Designing a minibinder for a STAS domain-containing protein

The target is a STAS domain-containing protein from Calditrichota bacterium.

Target sequence: MEFSYHQTGEVVQVKICGEVGQENIPELMKQMRLLLTKDFREVVFDLTEVPGITSAMIGKFLMFYKNTAARGIRMRIKGVNKGIYGYFQTLRINELFPVEP

Starting binder: SAEEDKLLYEADDALDEEDPDSDELFDAMDKLRKLMASDDLFYKHAGIVFMQNAIDKAPSKEDAEEYLKEIKENEKKLEEAIAAL

This is the structural model for those sequences.
Amino acid sequence: MEFSYHQTGEVVQVKICGEVGQENIPELMKQMRLLLTKDFREVVFDLTEVPGITSAMIGKFLMFYKNTAARGIRMRIKGVNKGIYGYFQTLRINELFPVEP
Amino acid sequence: SAEEDKLLYEADDALDEEDPDSDELFDAMDKLRKLMASDDLFYKHAGIVFMQNAIDKAPSKEDAEEYLKEIKENEKKLEEAIAAL
């Protein structure tokens, strides 16, 4: 898993590359905690280079959404492939925050 | 609510373990069941997603099948709750 961060004004772009296994979740959580120490109003997760997602990873996005929502920070996910998009739609995650191909 | 937040964070922590023992898993599952019964759509979503995460950690095939059944039942309840808005 590769995790990279780029901030332009009040918008943070977070690009994730590769699959997230259980071993990589502590690193993801660390990066999410660091993001929450920064001053921004919107975070966009770019999953263009993520071929698959697990329920564990979706769970971490839900935890992060809860923290950003509590701070008035907008969250969205983009670049999901058709399989991932369908999975988010089945779980109705798009009812909480935008998820776009 | 503060109670639902506590349940959520405790279940999250328990499920972060790669190989939780049966008691830890069963305690987490009880918390997820309470979250799935919440009136708040966020906690319902979280409970369902975290129970899917727990399937790979189930101590037996029978437990995994029970989790899948509970997930499907609560996905239906979630759809009903959304439709009622």

All structures here are predicted, and every binding outcome is computed from them rather than measured.

What is the net effect of Q52→L and N53→F in the starting binder? A predicted loss in binding. These helix 3 residues give up hydrogen bonds to the target's Y87 and S55, resting instead against its L91, Q22 and A56. The nonpolar contacts apparently do not make up for the lost bonds.

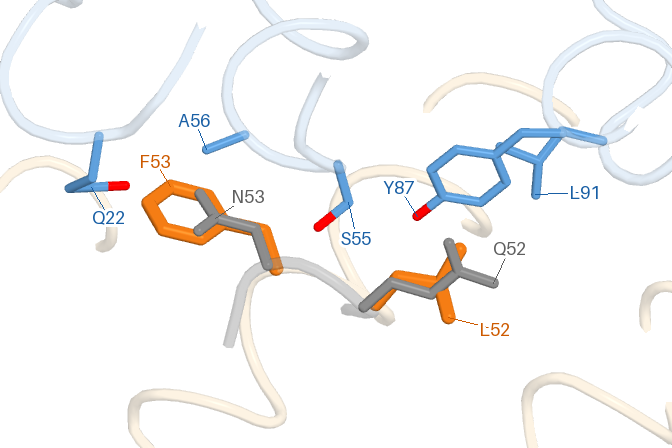
Q52→L and N53→F, with old side chains gray, new ones orange and target residues, including S55 and Y87, blue. Dashes in these pictures mark polar contacts in a single prediction; the text counts only contacts that most of the models share.

Should I expect L8→E, F42→M, F50→W and E75→R to boost binding? No, expect a steep decline. The binder's L8, F42 and F50 normally cover the target's helix around L62 and M63. This variant cannot be docked reliably, so the cause is unclear.

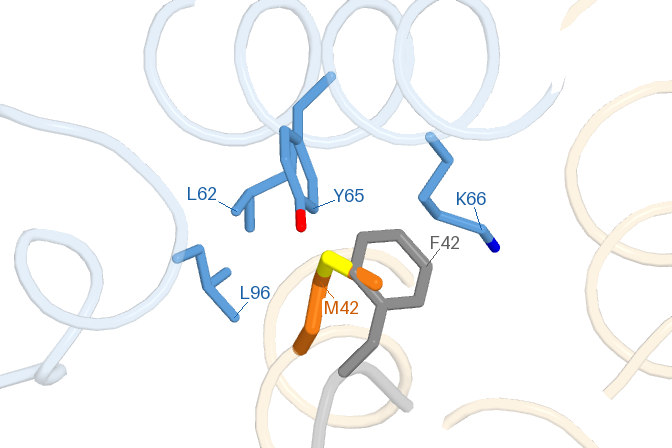
F42→M beside target L62, Y65, K66 and L96.

What do D5→Y, D12→W, H45→Q and I82→Y do to the interaction? They are predicted to loosen it. Aromatic packing replaces salt bridges to the target's K66 and K60, and binder position 45 loses touch with target I93. Either could contribute, and the starting design remains the best so far.

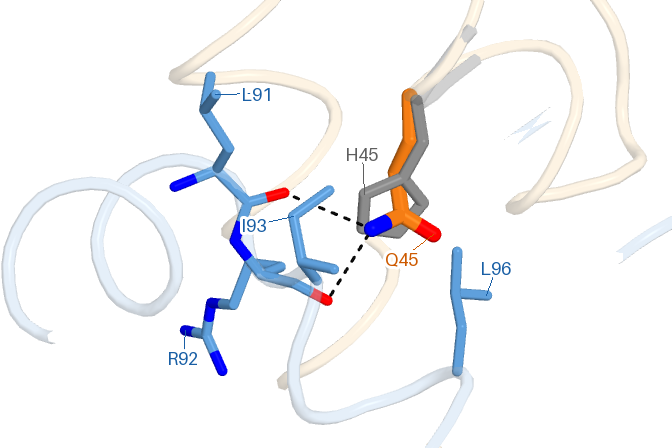
H45→Q beside target L91, R92, I93 and L96.

How do P20→L and L41→P change affinity? They are predicted to raise it, and both are kept. Binder position 20 has no lasting target contact, and P41 only grazes target L96. The binder's H45 shifts its hydrogen bonding from the target's backbone to E95, and binder D56 bonds to target S55, suggesting an indirect effect on how helix 3 sits.

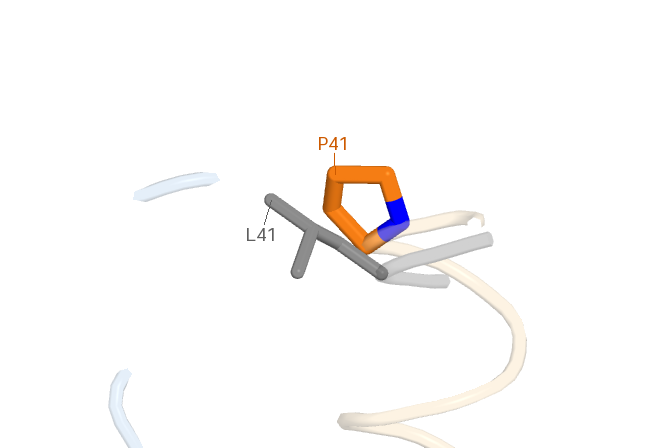
L41→P, with no target residue near enough to draw.

True or false: would H45→R favor binding? True, according to the prediction, and it is carried forward. Like histidine, this helix 3 arginine lies against the target's R92 and L96, but it turns the hydrogen bond with target E95 into a salt bridge and also bonds to the backbone of R92. Its length and broad, positive tip probably let it do both.

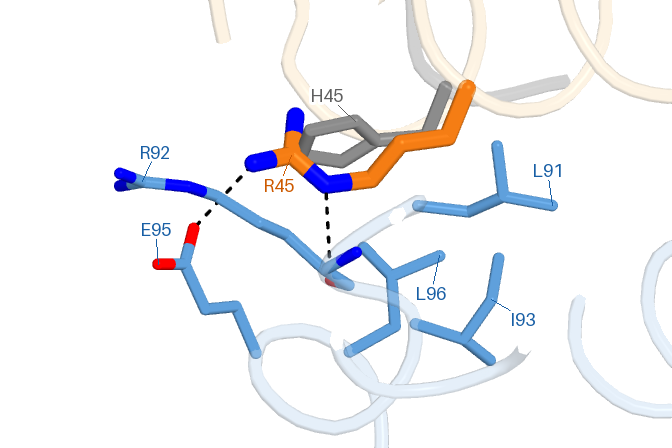
H45→R beside target R92, E95 and L96.

How does the R45→Q variant bind compared with the best design so far? More weakly, as modelled. Glutamine still touches the target's R92 but loses the backbone bond, the E95 salt bridge and the L96 contact. A shorter, neutral side chain seems unable to span this site.

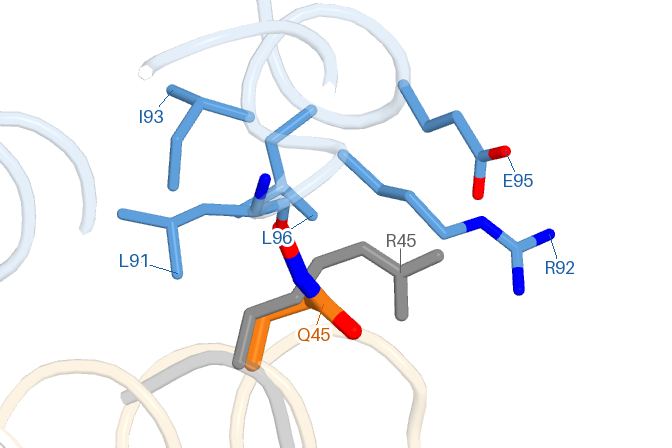
R45→Q beside target R92, E95 and L96.

What is the net effect of F42→W with R45→L? A computed loss in binding. Tryptophan misses the target's L96, while leucine settles among its L62, L91, I93 and L96 without arginine's polar bonds. Those bonds may be worth more than the extra packing, though neither substitution is tested alone.

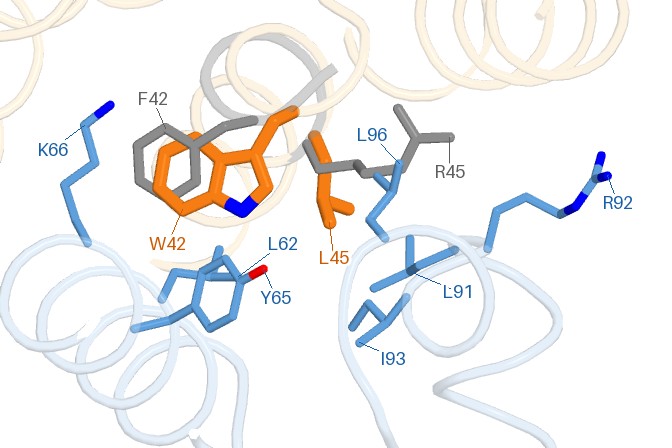
F42→W and R45→L among target L62, Y65, I93 and L96.

Should I expect F42→M alone to boost binding? No, expect about the same. Methionine keeps contact with the target's Y65, K66 and L96 but not L62, so a flexible nonpolar chain appears able to stand in for the ring. The binder retains F42.

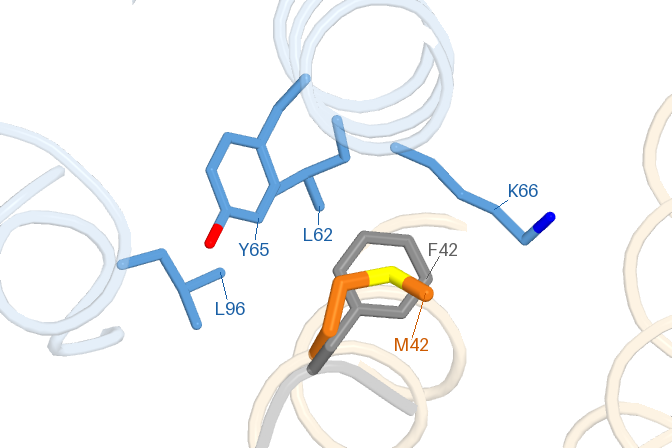
F42→M beside target L62, Y65, K66 and L96.

What does Q52→T do to the interaction? Nothing notable in the prediction, and Q52 stays. Threonine sits against the target's S55 as glutamine does. Binder D56 loses its hydrogen bond to that serine at no evident cost.

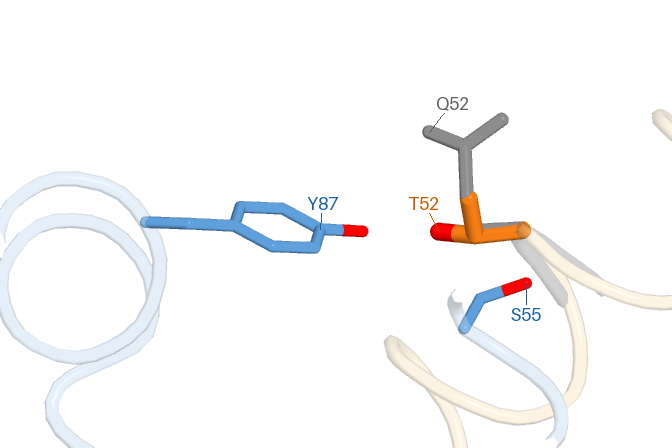
Q52→T beside target S55 and Y87.

How do P41→V, F42→A, R45→K and F50→L change affinity? They lower predicted affinity sharply, and no trustworthy complex emerges. Shrinking both phenylalanines of helix 3 plausibly strips away nonpolar packing, but the loss of P41 and R45 may matter too.

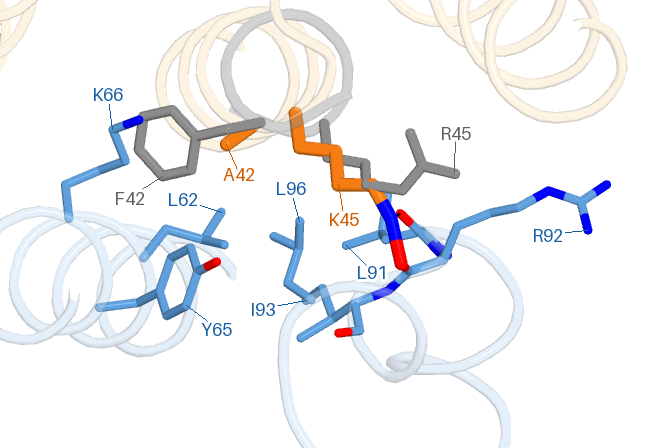
F42→A and R45→K among target L62, Y65, R92 and L96.

True or false: would D12→N, N53→H, I55→L and E79→K favor binding? True, as computed, and all four are kept. Binder N12 hydrogen-bonds to target K60 in place of a salt bridge. Binder H53 stays against target S55 and A56 without the former backbone bond, while binder positions 55 and 79 make no lasting contact. The binder's R45 newly touches target I93, but the contacts do not clearly explain the gain.

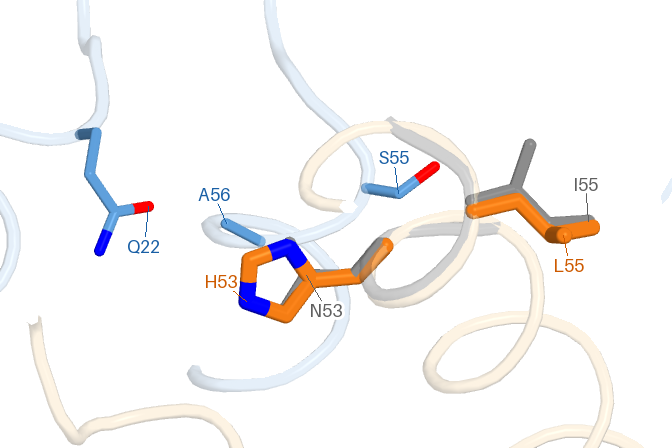
N53→H and I55→L, with target Q22, S55 and A56.

How does the variant with D5→E, D16→P, I82→V and L85→F bind? Far more weakly than the best design so far, by prediction. Binder E5 preserves the salt bridge to target K66, but P16 loses the one to target K60 and may distort helix 1. The binder's C-terminal end also lets go of target L91 and R92.

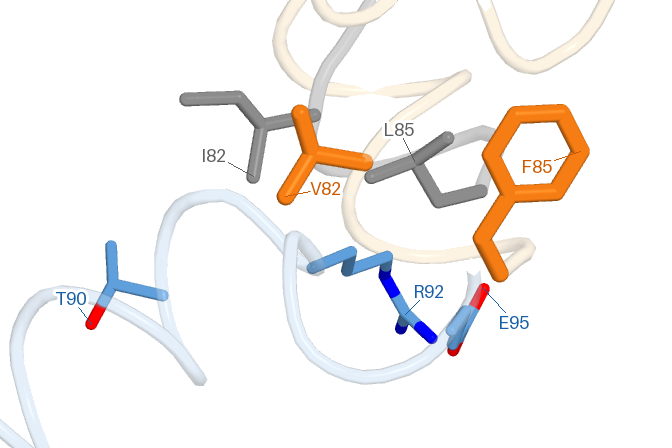
I82→V and L85→F near target T90, R92 and E95, with the old binder overlaid on the new pose.

What is the net effect of N12→E, R45→H, H53→N and L55→V? A large predicted loss. The binder regains a salt bridge to target K60 and a backbone bond to target S55, but position 45 loses the target's E95 and I93. This fits the earlier advantage of arginine over histidine, though the other substitutions may contribute.

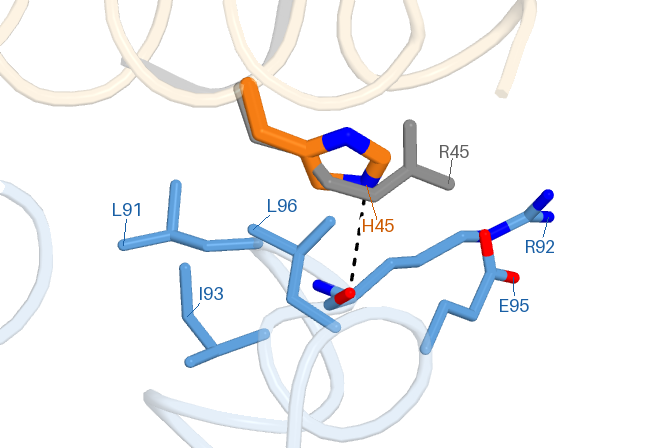
R45→H beside target R92, I93 and E95.

Should I expect N12→I, F42→D, Q52→N and L85→E to boost binding? No, expect a severe decline, with no dependable bound structure. One possible cause is the charge at binder position 42, which would be costly to bury beside the target's L62 and L96.

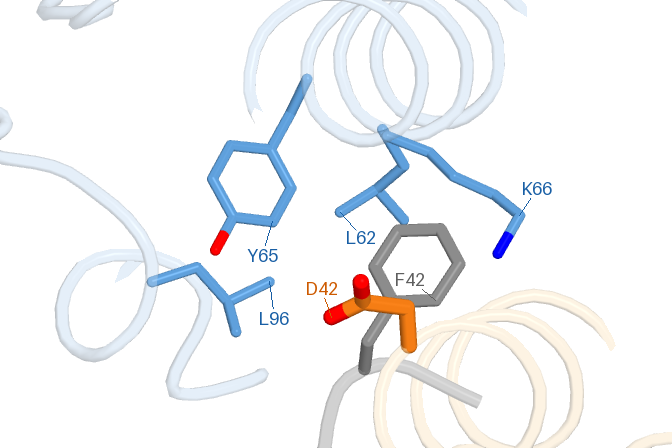
F42→D beside target L62, Y65, K66 and L96.

What do D5→L and S22→W do to the interaction? It is predicted to hold, and neither is adopted. Leucine gives up the salt bridge to target K66, while binder position 22, in helix 2, has no lasting contact either way. That bridge appears dispensable.

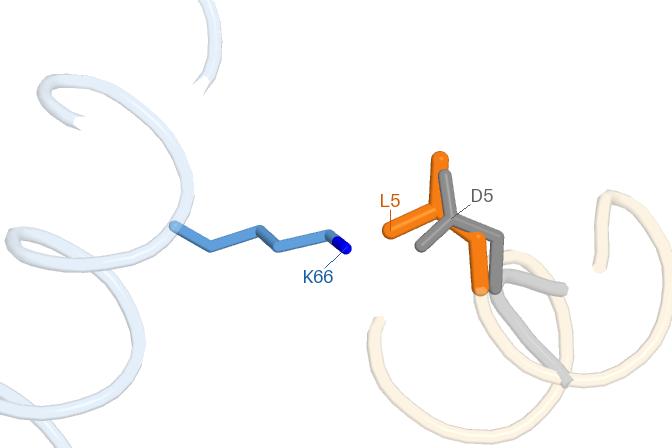
D5→L beside target K66.

How do D5→L and Y9→E change affinity? They leave predicted affinity about the same and are not kept. The bridge to target K66 goes again, and glutamate only brushes target M63, where tyrosine leans on both residues. These two helix 1 positions seem tolerant.

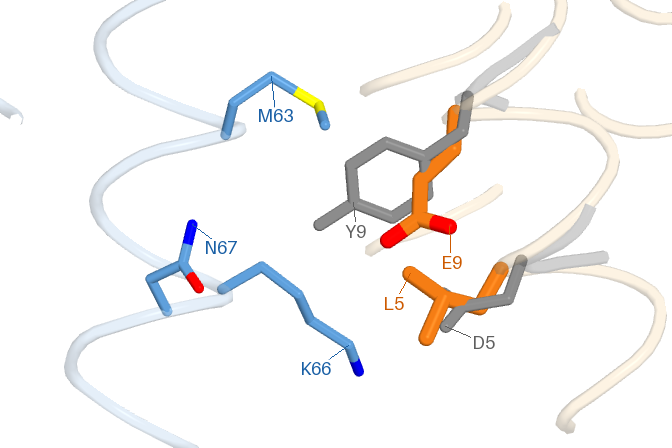
D5→L and Y9→E beside target M63, K66 and N67.

True or false: would D5→Y, L8→D, R45→Y and Q52→L favor binding? False; they are predicted to disfavor it strongly, and the binder's placement becomes uncertain. Putting a charge beside target M63 and removing the partner of target E95 are both plausible causes.

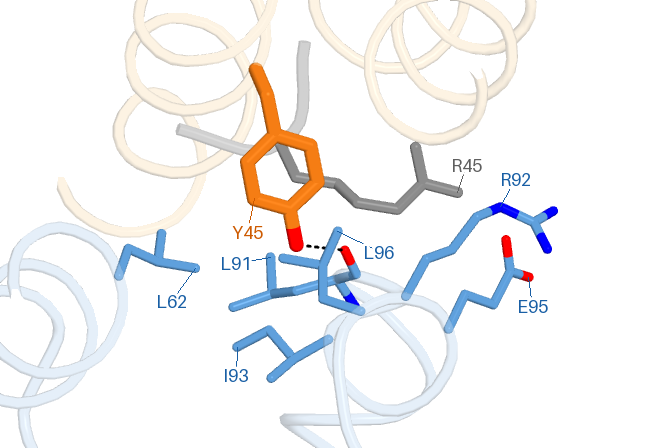
R45→Y among target L62, R92, E95 and L96.

How does the variant with A46→V, H53→D, A58→I and L85→Q bind? More weakly than the best design so far, as modelled. Binder V46 gains packing against target L62, but D53 slips off target S55 and Q85 leaves target L91 and R92. Binder position 58 remains without lasting contact. The losses may outweigh the added packing.

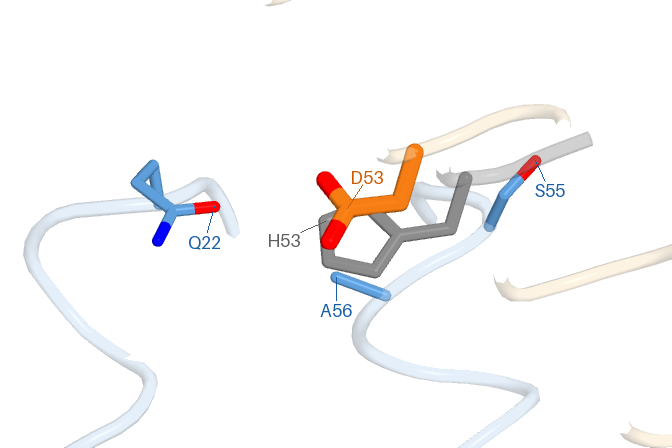
H53→D beside target Q22, S55 and A56.

What is the net effect of Y43→R, R45→K, I48→Q and V49→A? A large computed loss. Binder R43 puts a positive charge by target K66 in place of a hydrogen bond, and A49 hardly reaches target I58 and L62. Binder K45 keeps the bridge to target E95 but not the backbone bond, while position 48 still only grazes target L91. No single cause can be separated out.

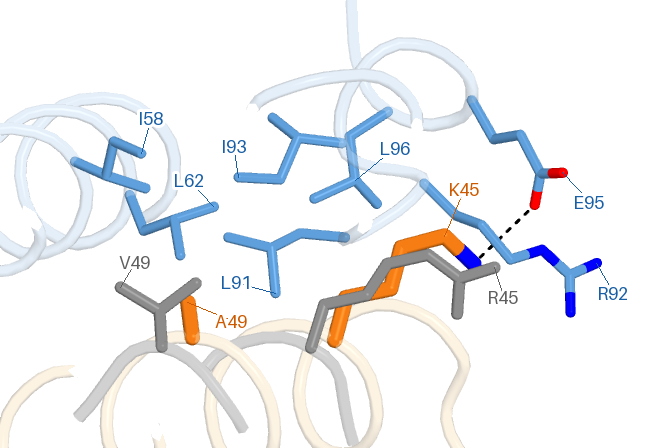
R45→K and V49→A among target I58, L62, R92 and E95.

The best design overall carries D12→N, P20→L, L41→P, H45→R, N53→H, I55→L and E79→K, and is predicted to bind far better than the start.

Final binder: SAEEDKLLYEANDALDEEDLDSDELFDAMDKLRKLMASDDPFYKRAGIVFMQHALDKAPSKEDAEEYLKEIKENEKKLKEAIAAL

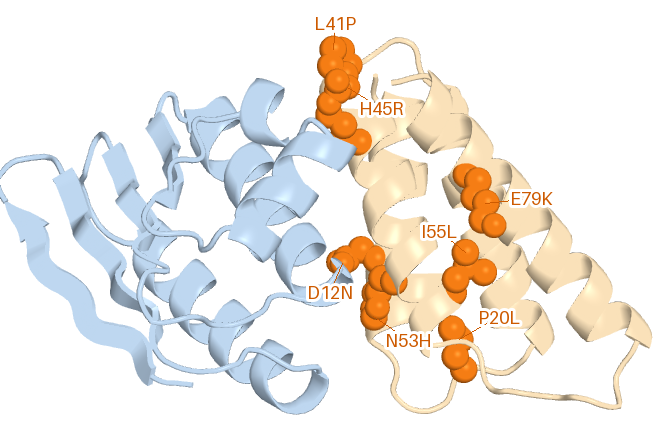
The final complex, with the target pale blue, the binder pale orange and side chains that differ from the start as orange spheres.

What does this target want from a binder? The predictions most clearly favor arginine at binder position 45, where it pairs with the target's E95, bonds to the backbone of R92 and lies against I93 and L96. They also favor nonpolar cover for the target's helix from I58 to K66: phenylalanine or methionine at binder position 42, along with L8, V49 and F50, although those three are only changed alongside other substitutions.

Around this core, the favored design offers polar or acidic partners to target K60 through N12 and D16, a hydrogen bond to target K66 through Y43, and nonpolar contact with target L91 through I82 and L85. The binder's P41 and H53 belong to favorable combinations, but their separate worth is unknown. Binder positions 5 and 9 tolerate change, and 52 accepts threonine.

The predictions argue against replacing R45. Less certainly, since the evidence comes from combined substitutions, they also disfavor acidic residues at binder positions 8 or 42, smaller side chains such as alanine at 42 or 49, proline at 16, and a positive charge facing the target's K66.